# Mutating a nanobody against a Pseudomonas prophage protein

The target is prophage PSSB64-02 from Pseudomonas: MNSTIPNLKQLAEEAEFQMAAAKDQLEWFSALARAISRDVEHNAGRDVVVLAHLANYLGDTGAPGTESAIEMFGKIARSESAPQNPDMTNRGAHAEGAPQ

The starting nanobody, numbered sequentially along its chain, is: QVQLVESGGGLVQAGDSLRLSCAASGRGFSLYTMGWFRQALGKEREFVAVISGGGGRAYYTDSVKGRFTISRDNAKNTVYLQMNSLKPEDTAVYYCARPEGLTVFGFREDSEYDYWGQGTQVTVSS

Predicted starting complex, target first:
Amino acid sequence: MNSTIPNLKQLAEEAEFQMAAAKDQLEWFSALARAISRDVEHNAGRDVVVLAHLANYLGDTGAPGTESAIEMFGKIARSESAPQNPDMTNRGAHAEGAPQ
Amino acid sequence: QVQLVESGGGLVQAGDSLRLSCAASGRGFSLYTMGWFRQALGKEREFVAVISGGGGRAYYTDSVKGRFTISRDNAKNTVYLQMNSLKPEDTAVYYCARPEGLTVFGFREDSEYDYWGQGTQVTVSS
């Protein structure tokens, strides 16, 4: 990925965007859980399998983005700790987009 | 297959407004992050705005903040870019884009988006 090093404001915006996405997904799952509960209670579970497949689709589609974000934040956290690895102080931190 | 089609571009005077539309085909539109990018002649494509699938969060590049508004109408599978107080430097081909997943880390990076429209030309004369 050819990305510009995010400044603190941009990194906070990325984090807020990820938290908003996670909140949306939790709300979608909560709505699905309520729909399944009402289907069992009122429709003898007629649609429960289809609703469960939709929940799997949402999880499968949403999880990779969240996992990617966790990985990227982790790389940033370890990179911002570069002085904690003093033997690597000049190993191209500037060329890899680390702050100077 | 996802298809994105932009419309609403044109030639306008500085200070005018335009609203761009991006019609999306395919299922699940309301779940996906959508972005707007632009490319001026001879320049690299740059981020303009992004909106979350739920519509609750939007971000803008600094040069358009306060003048442009991204919005979505999930019933119509459409994302909008309302562009007010247009300036000659806003002249570009505008593209809408969608990532493969529901969200994206690095929403300013065009390389993080997988599906793109053909673009619509906006020309702002002084």

Every structure and outcome here is a computed prediction, and no binding has been measured.

## The loops along the target's helices

Would you keep the F105Y mutant or drop it? It makes little difference to predicted binding, so the starting design remains the current lead. In CDR3, Phe105 lies against the target's Glu14, Ala69, Met72 and Phe73, a largely hydrophobic site. Tyrosine adds a hydroxyl and sits by Gln18, Gly65 and Thr66 instead. The pose shifts, and new contacts elsewhere seem to offset those that CDR1 loses.

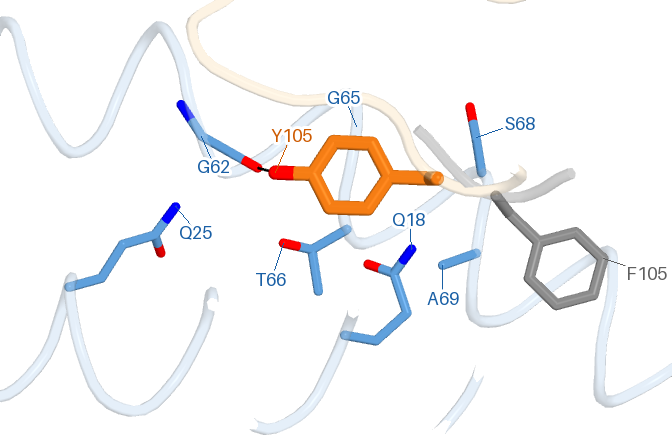
F105Y near Gln18, Gly65 and Thr66, with the old side chain gray, the new one orange and target residues blue. Here and below, any dashes link polar atoms that lie close in one sampled model; the text counts only contacts that most of the models share.

Would T33S/R57F/F107Y disrupt binding? Yes, predicted binding is weaker, and the mutant has no reliable placement. In the lead, Thr33 of CDR1 touches the target's Phe17, Arg57 of CDR2 forms a salt bridge with Glu16, and Phe107 of CDR3 covers Glu13, Glu14 and Phe17. Removing a positive charge from this acidic surface could be costly, but the three mutations cannot be separated.

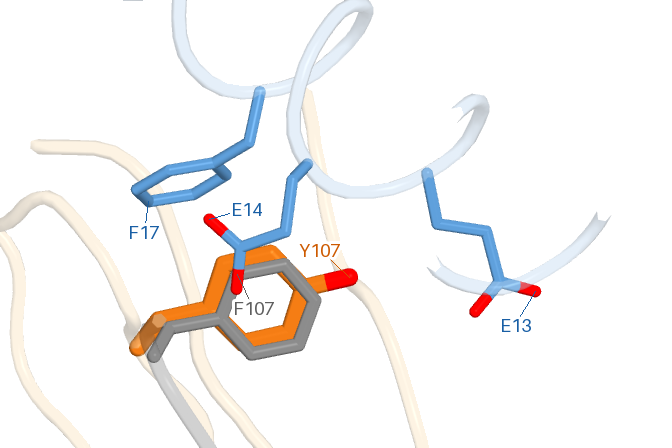
F107Y with the target's Glu13, Glu14 and Phe17.

Is the interaction likely to be reinforced by I51V/F107Y/E112D? No, it is predicted to be severely undermined, again without a dependable pose. The lead's Ile51 only grazes the target's Phe17, and its Glu112 makes no lasting contact. F107Y appears in both unplaced mutants, which casts suspicion on the added hydroxyl without proving it responsible.

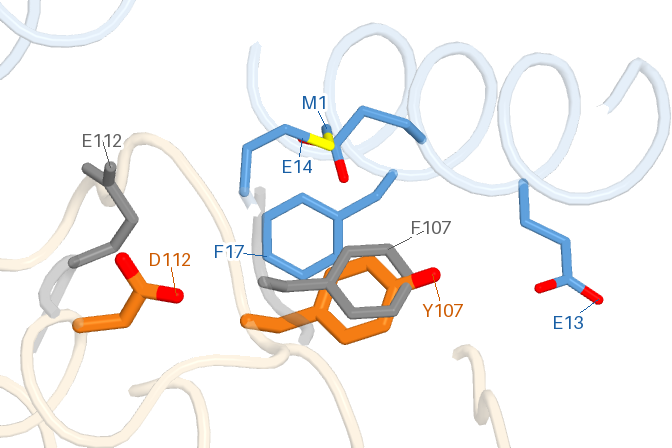
F107Y and E112D, with the target's Glu13, Glu14 and Phe17.

Should we keep S52I/L102P/E112D? Drop it; predicted binding suffers badly, and no trustworthy complex emerges. The lead's small Ser52 rests on the target's Phe17, and its Leu102 on Thr61 and Gly62. Isoleucine might crowd the first site and proline might distort CDR3, though these are guesses, and E112D could also contribute.

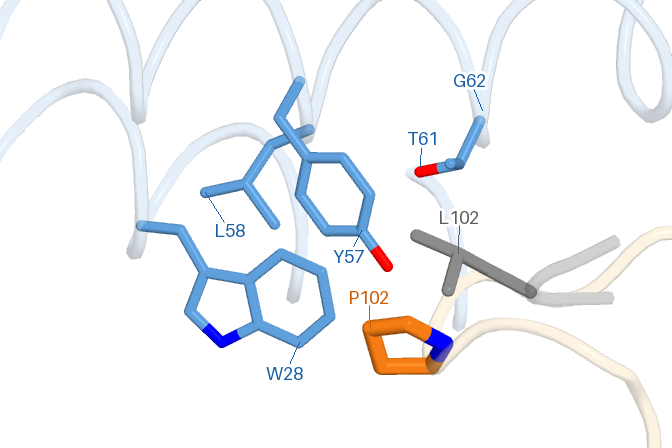
L102P near the target's Trp28, Thr61 and Gly62.

## The Trp28 patch and CDR3

Would L31F disrupt binding? No, it enhances predicted binding, and this mutant becomes the current lead. Leu31 in CDR1 meets the target's Trp28 and Leu58, and phenylalanine keeps both partners. Its broad ring probably covers this hydrophobic patch better, enough to outweigh a lost salt bridge between the binder's Arg108 and the target's Glu14.

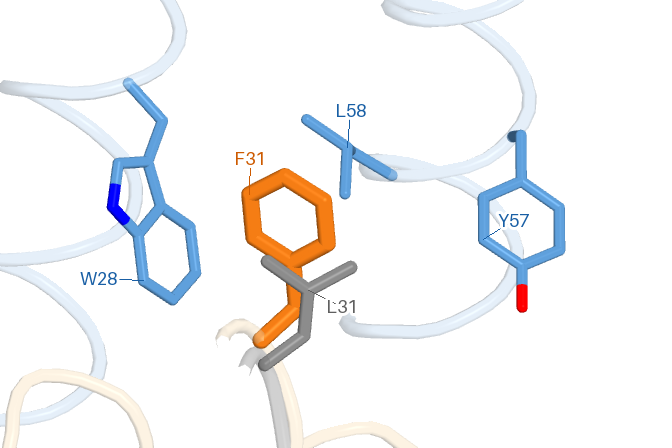
L31F beside the target's Trp28, Tyr57 and Leu58.

Is L102I likely to reinforce the interaction? No, the prediction leaves it much as it is, and Leu102 stays. Both isomers lie against the target's Thr61 and Gly62. Isoleucine also shows a hydrogen bond between its backbone and that of Thr61, with no evident benefit. The site appears to accept either branching pattern.

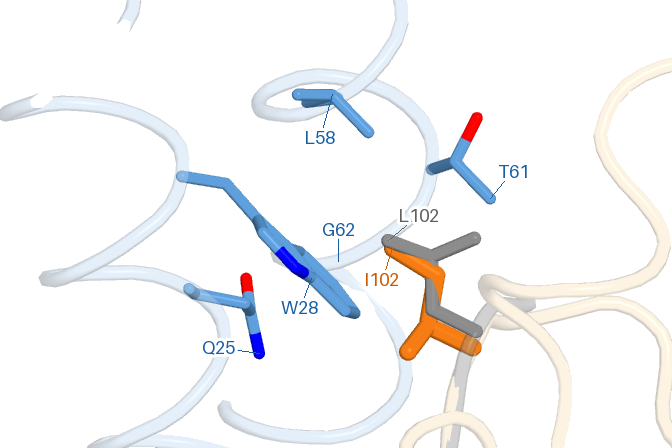
L102I beside the target's Thr61 and Gly62.

Would you keep G53A/G101T/F105Y? Keep it; predicted binding improves, and all three mutations enter the lead. Two glycines that hardly reached the target now make contact, Ala53 with Trp28 and Thr101 with Gly65. This time Tyr105 retains phenylalanine's partners, Glu14, Ala69, Met72 and Phe73. Since F105Y alone was neutral earlier, filling the gaps at the glycines is a plausible explanation, though neither is tested singly.

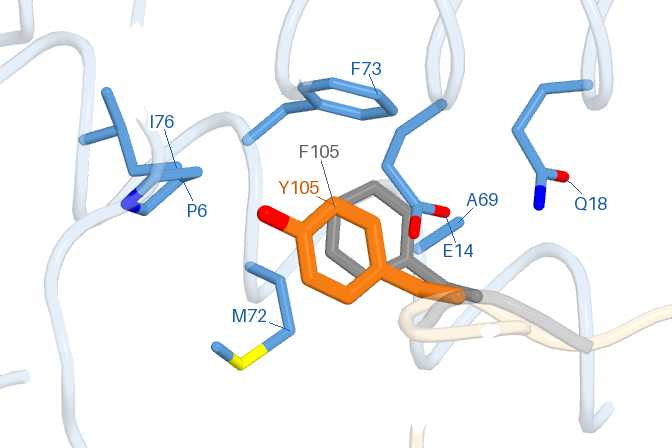
F105Y among the target's Glu14, Ala69, Met72 and Phe73.

Would F107I disrupt binding? No, predicted binding looks undisturbed, and the lead keeps Phe107. Isoleucine preserves the contacts with the target's Glu13, Glu14 and Phe17, along with the backbone hydrogen bond to Glu14. A nonpolar side chain seems sufficient here, with or without a ring.

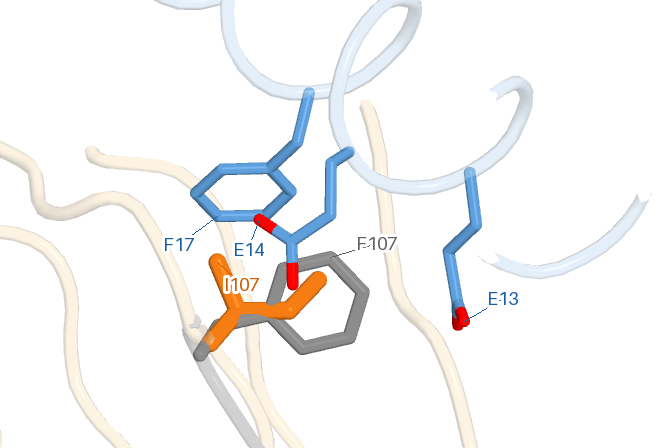
F107I against the target's Glu13, Glu14 and Phe17.

Is I51L/T103R likely to strengthen the interaction? No, it is expected to weaken it. The binder's residue 51 still only brushes Phe17. Where Thr103 touched the target's Ala21, arginine extends further and forms hydrogen bonds to Gln18, Gln25 and Thr66. However, the binder's Tyr32 loses Tyr57 and Thr61, and its Thr101 loses Gly65. The long side chain may gain its contacts by displacing its neighbors.

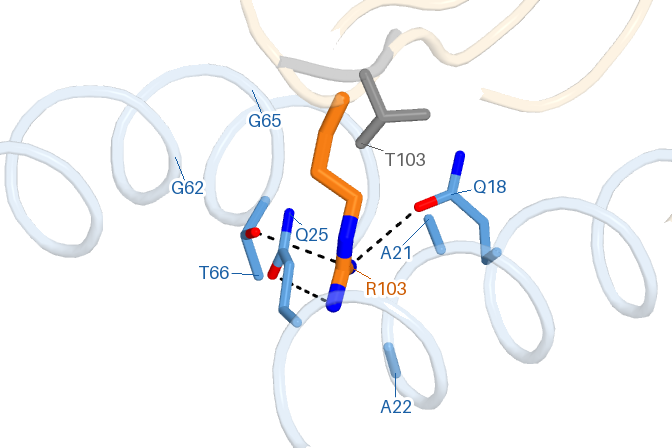
T103R among the target's Gln18, Ala21, Gln25 and Thr66.

## Where CDR1 and CDR2 meet the target

Do we keep F31L/G54N/T101G or drop it? Drop it; predicted binding falls sharply. Leu31 holds the target's Trp28 but lets go of Leu58, and Gly101 gives up the contact with Gly65. In CDR2, Asn54 loses the backbone hydrogen bond that glycine made to the target's Asp24, perhaps because the loop needs glycine's flexibility. Two of these mutations reverse changes adopted earlier, so G54N cannot take all the blame.

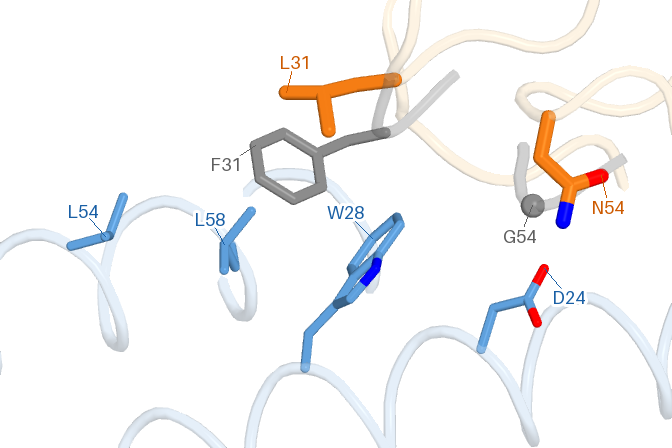
F31L and G54N near the target's Asp24, Trp28 and Leu58.

Would Y32T/T103F disrupt binding? Yes, severely, according to the prediction. Tyr32 in CDR1 hydrogen-bonds to the target's Tyr57 and rests on Thr61, while the shorter threonine holds neither. Phe103 spreads from Ala21 onto Gln25, Gly62 and Gly65, yet the binder's Phe31 loses Leu58 and its Gly54 loses Asp24. As with arginine, extra bulk at 103 accompanies losses elsewhere, although removing Tyr32 may matter as much or more.

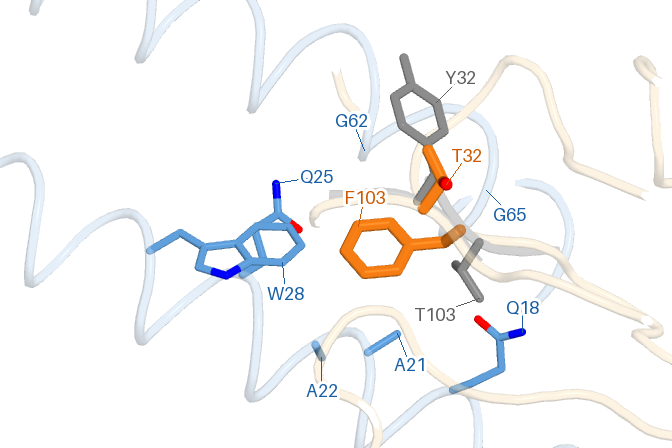
T103F and Y32T, with the target's Ala21, Gln25, Gly62 and Gly65.

Is the interaction likely to be reinforced by G28T/S52N? Yes, the prediction is for stronger binding, and this mutant becomes the current lead. Gly28 in CDR1 had no stable partner, whereas threonine reaches the target's Tyr57. Asn52 keeps serine's contact with Phe17, and its longer polar side chain suits a new hydrogen bond to Asp24. The binder's Phe31 also picks up Leu54. Either mutation could help, and both leave the main existing contacts intact.

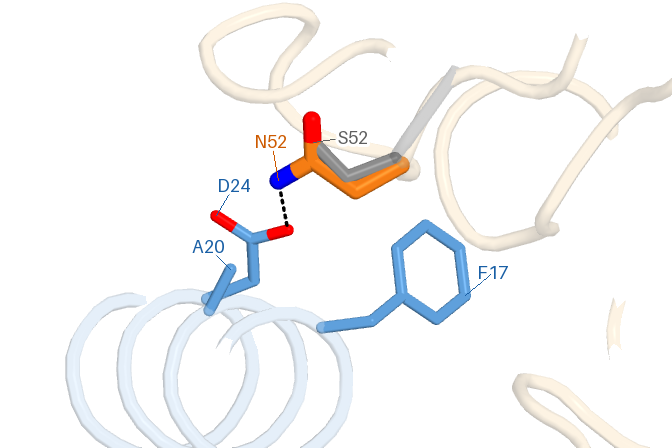
S52N with the target's Phe17, Ala20 and Asp24.

Would you keep F31W/A53H/Y105W? Drop it; predicted binding suffers. Trp31 trades the target's Trp28 for Tyr57, His53 adds a hydrogen bond to Asp24, and Trp105 extends onto Leu11, Ala15, Gln18, Gly65 and Ser68. Meanwhile the binder's Thr28 loses Tyr57, Tyr32 loses Thr61, and Asn52 loses its bond to Asp24. Together, three larger side chains may be more than the interface can accommodate.

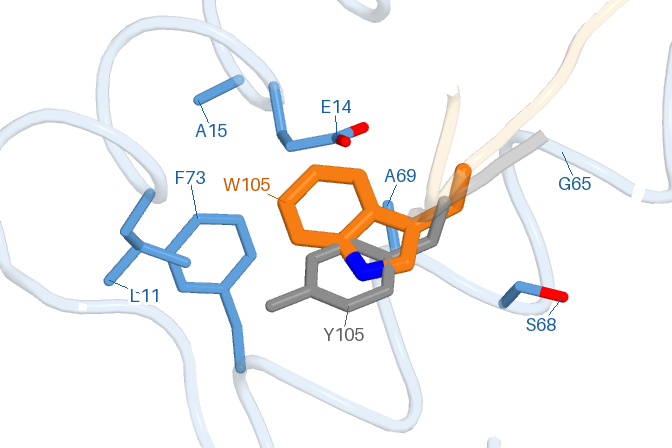
Y105W among the target's Leu11, Glu14, Ala69 and Phe73.

Would Y32P disrupt binding? Yes, predicted binding drops steeply. Proline makes neither the hydrogen bond to the target's Tyr57 nor the contact with Thr61. The damage spreads along CDR1, as Thr28 leaves Tyr57 and Phe31 leaves Trp28 and Leu54. This single mutation shows that position 32 matters, probably through both the tyrosine's reach and a loop shape that proline disturbs.

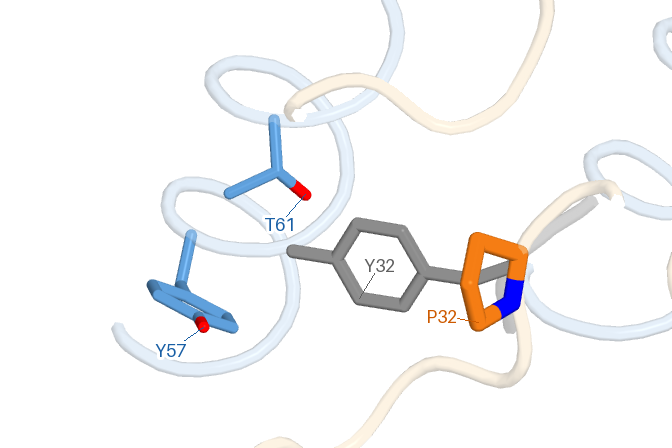
Y32P near the target's Tyr57 and Thr61.

## The Phe73 site and the acidic helix

Is E100R/T101G/Y105F likely to reinforce the interaction? No, it is predicted to undermine it. In CDR3, Glu100 only skims the target's Thr61, and arginine finds no regular partner. Gly101 loses threonine's contacts with Pro64 and Gly65, while Phe105 keeps Glu14, Met72 and Phe73 but loses Ala69. Both mutants that restore Gly101 fare worse, which fits a useful role for threonine, though each carries other changes.

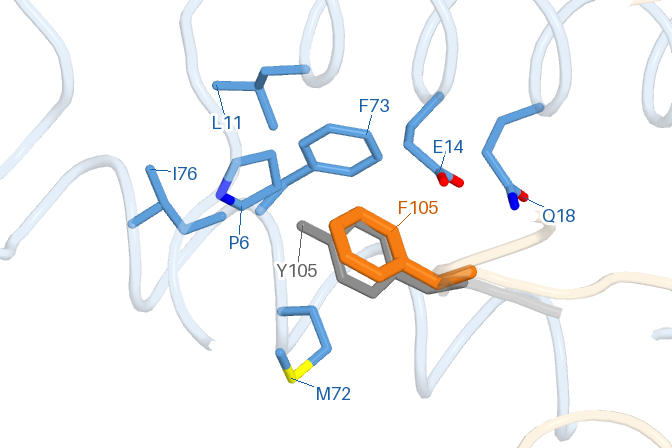
Y105F near the target's Glu14, Met72 and Phe73.

Should we keep T33V/I51P/R57Q? Drop it; binding is computed to be weaker. Val33 still touches the target's Phe17, and Pro51 remains marginal. Gln57 replaces arginine's salt bridge to Glu16 with a neutral hydrogen bond and no longer reaches Ala20. The binder's Asn52 also loses its bond to Asp24. The missing charge, a proline that reshapes CDR2, or both could explain the decline.

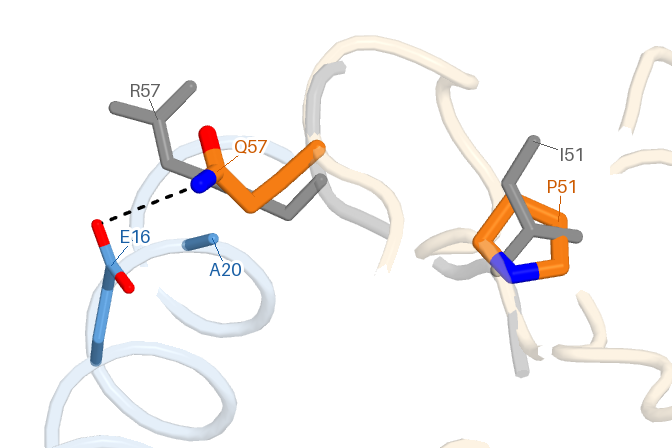
R57Q and I51P, with the target's Glu16 and Ala20.

Would L102F/Y105I disrupt binding? Yes, predicted binding weakens. Phe102 adds the target's Trp28, Tyr57 and Leu58 to its partners but lacks the backbone hydrogen bond to Thr61 that leucine makes in the current lead. Ile105 keeps tyrosine's partners and adds Gln18 and Ser68, while the binder's Phe31 exchanges Leu54 for Tyr57. Crowding near CDR1 or the loss of the ring at 105 may be responsible, but the contacts do not settle it.

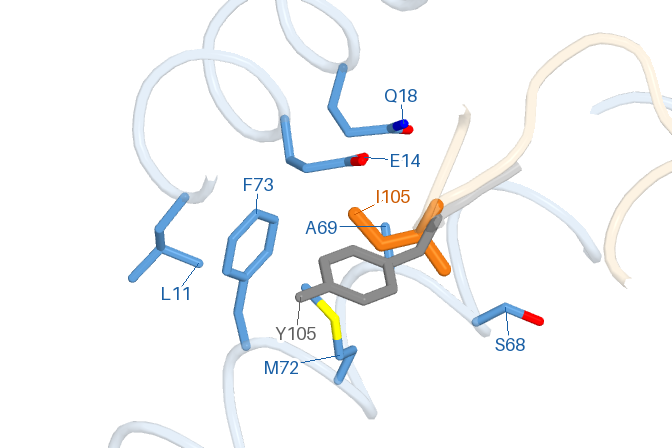
Y105I among the target's Glu14, Ala69, Met72 and Phe73.

## What this target wants from a binder

The best design carries G28T/L31F/S52N/G53A/G101T/F105Y. It is predicted to bind far better than the starting nanobody, and its interface is modelled with confidence.

Its sequence is: QVQLVESGGGLVQAGDSLRLSCAASGRTFSFYTMGWFRQALGKEREFVAVINAGGGRAYYTDSVKGRFTISRDNAKNTVYLQMNSLKPEDTAVYYCARPETLTVYGFREDSEYDYWGQGTQVTVSS

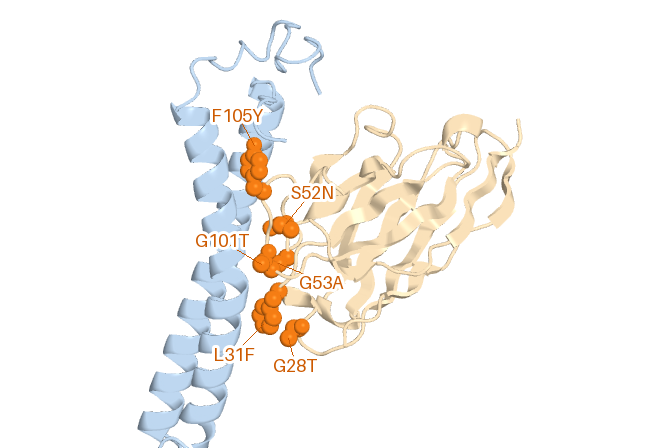
The whole final complex, with the target pale blue, the binder pale orange and the side chains that differ from the start as orange spheres.

The predictions favor two aromatic residues in CDR1: Phe31 on the target's Trp28, Leu54 and Leu58, and Tyr32 against Tyr57 and Thr61. These have the most direct support, since each position is tested alone. Modest side chains in place of glycine, as at Thr28, Ala53 and Thr101, also appear useful, though they arrive in combinations.

Along the target's acidic helix, the favored design offers Asn52 and the Gly54 backbone to Asp24, and the positive charges of Arg57 and Arg108 to Glu16 and Glu13. Its Tyr59 also hydrogen-bonds to Glu16, while Thr33, Val50 and Phe107 gather around the target's Phe17. In CDR3, the predictions accept leucine or isoleucine at 102 and phenylalanine or isoleucine at 107. They favor a small residue at 103 and tyrosine or phenylalanine at 105, facing the target's Met72 and Phe73.

The predictions disfavor proline at 32, and mutants with proline at 51 or 102, tyrosine at 107, or no charge at 57 also fare poorly, though always alongside other mutations. Bulky replacements call for similar caution, because they repeatedly touch more of the target while established contacts slip away.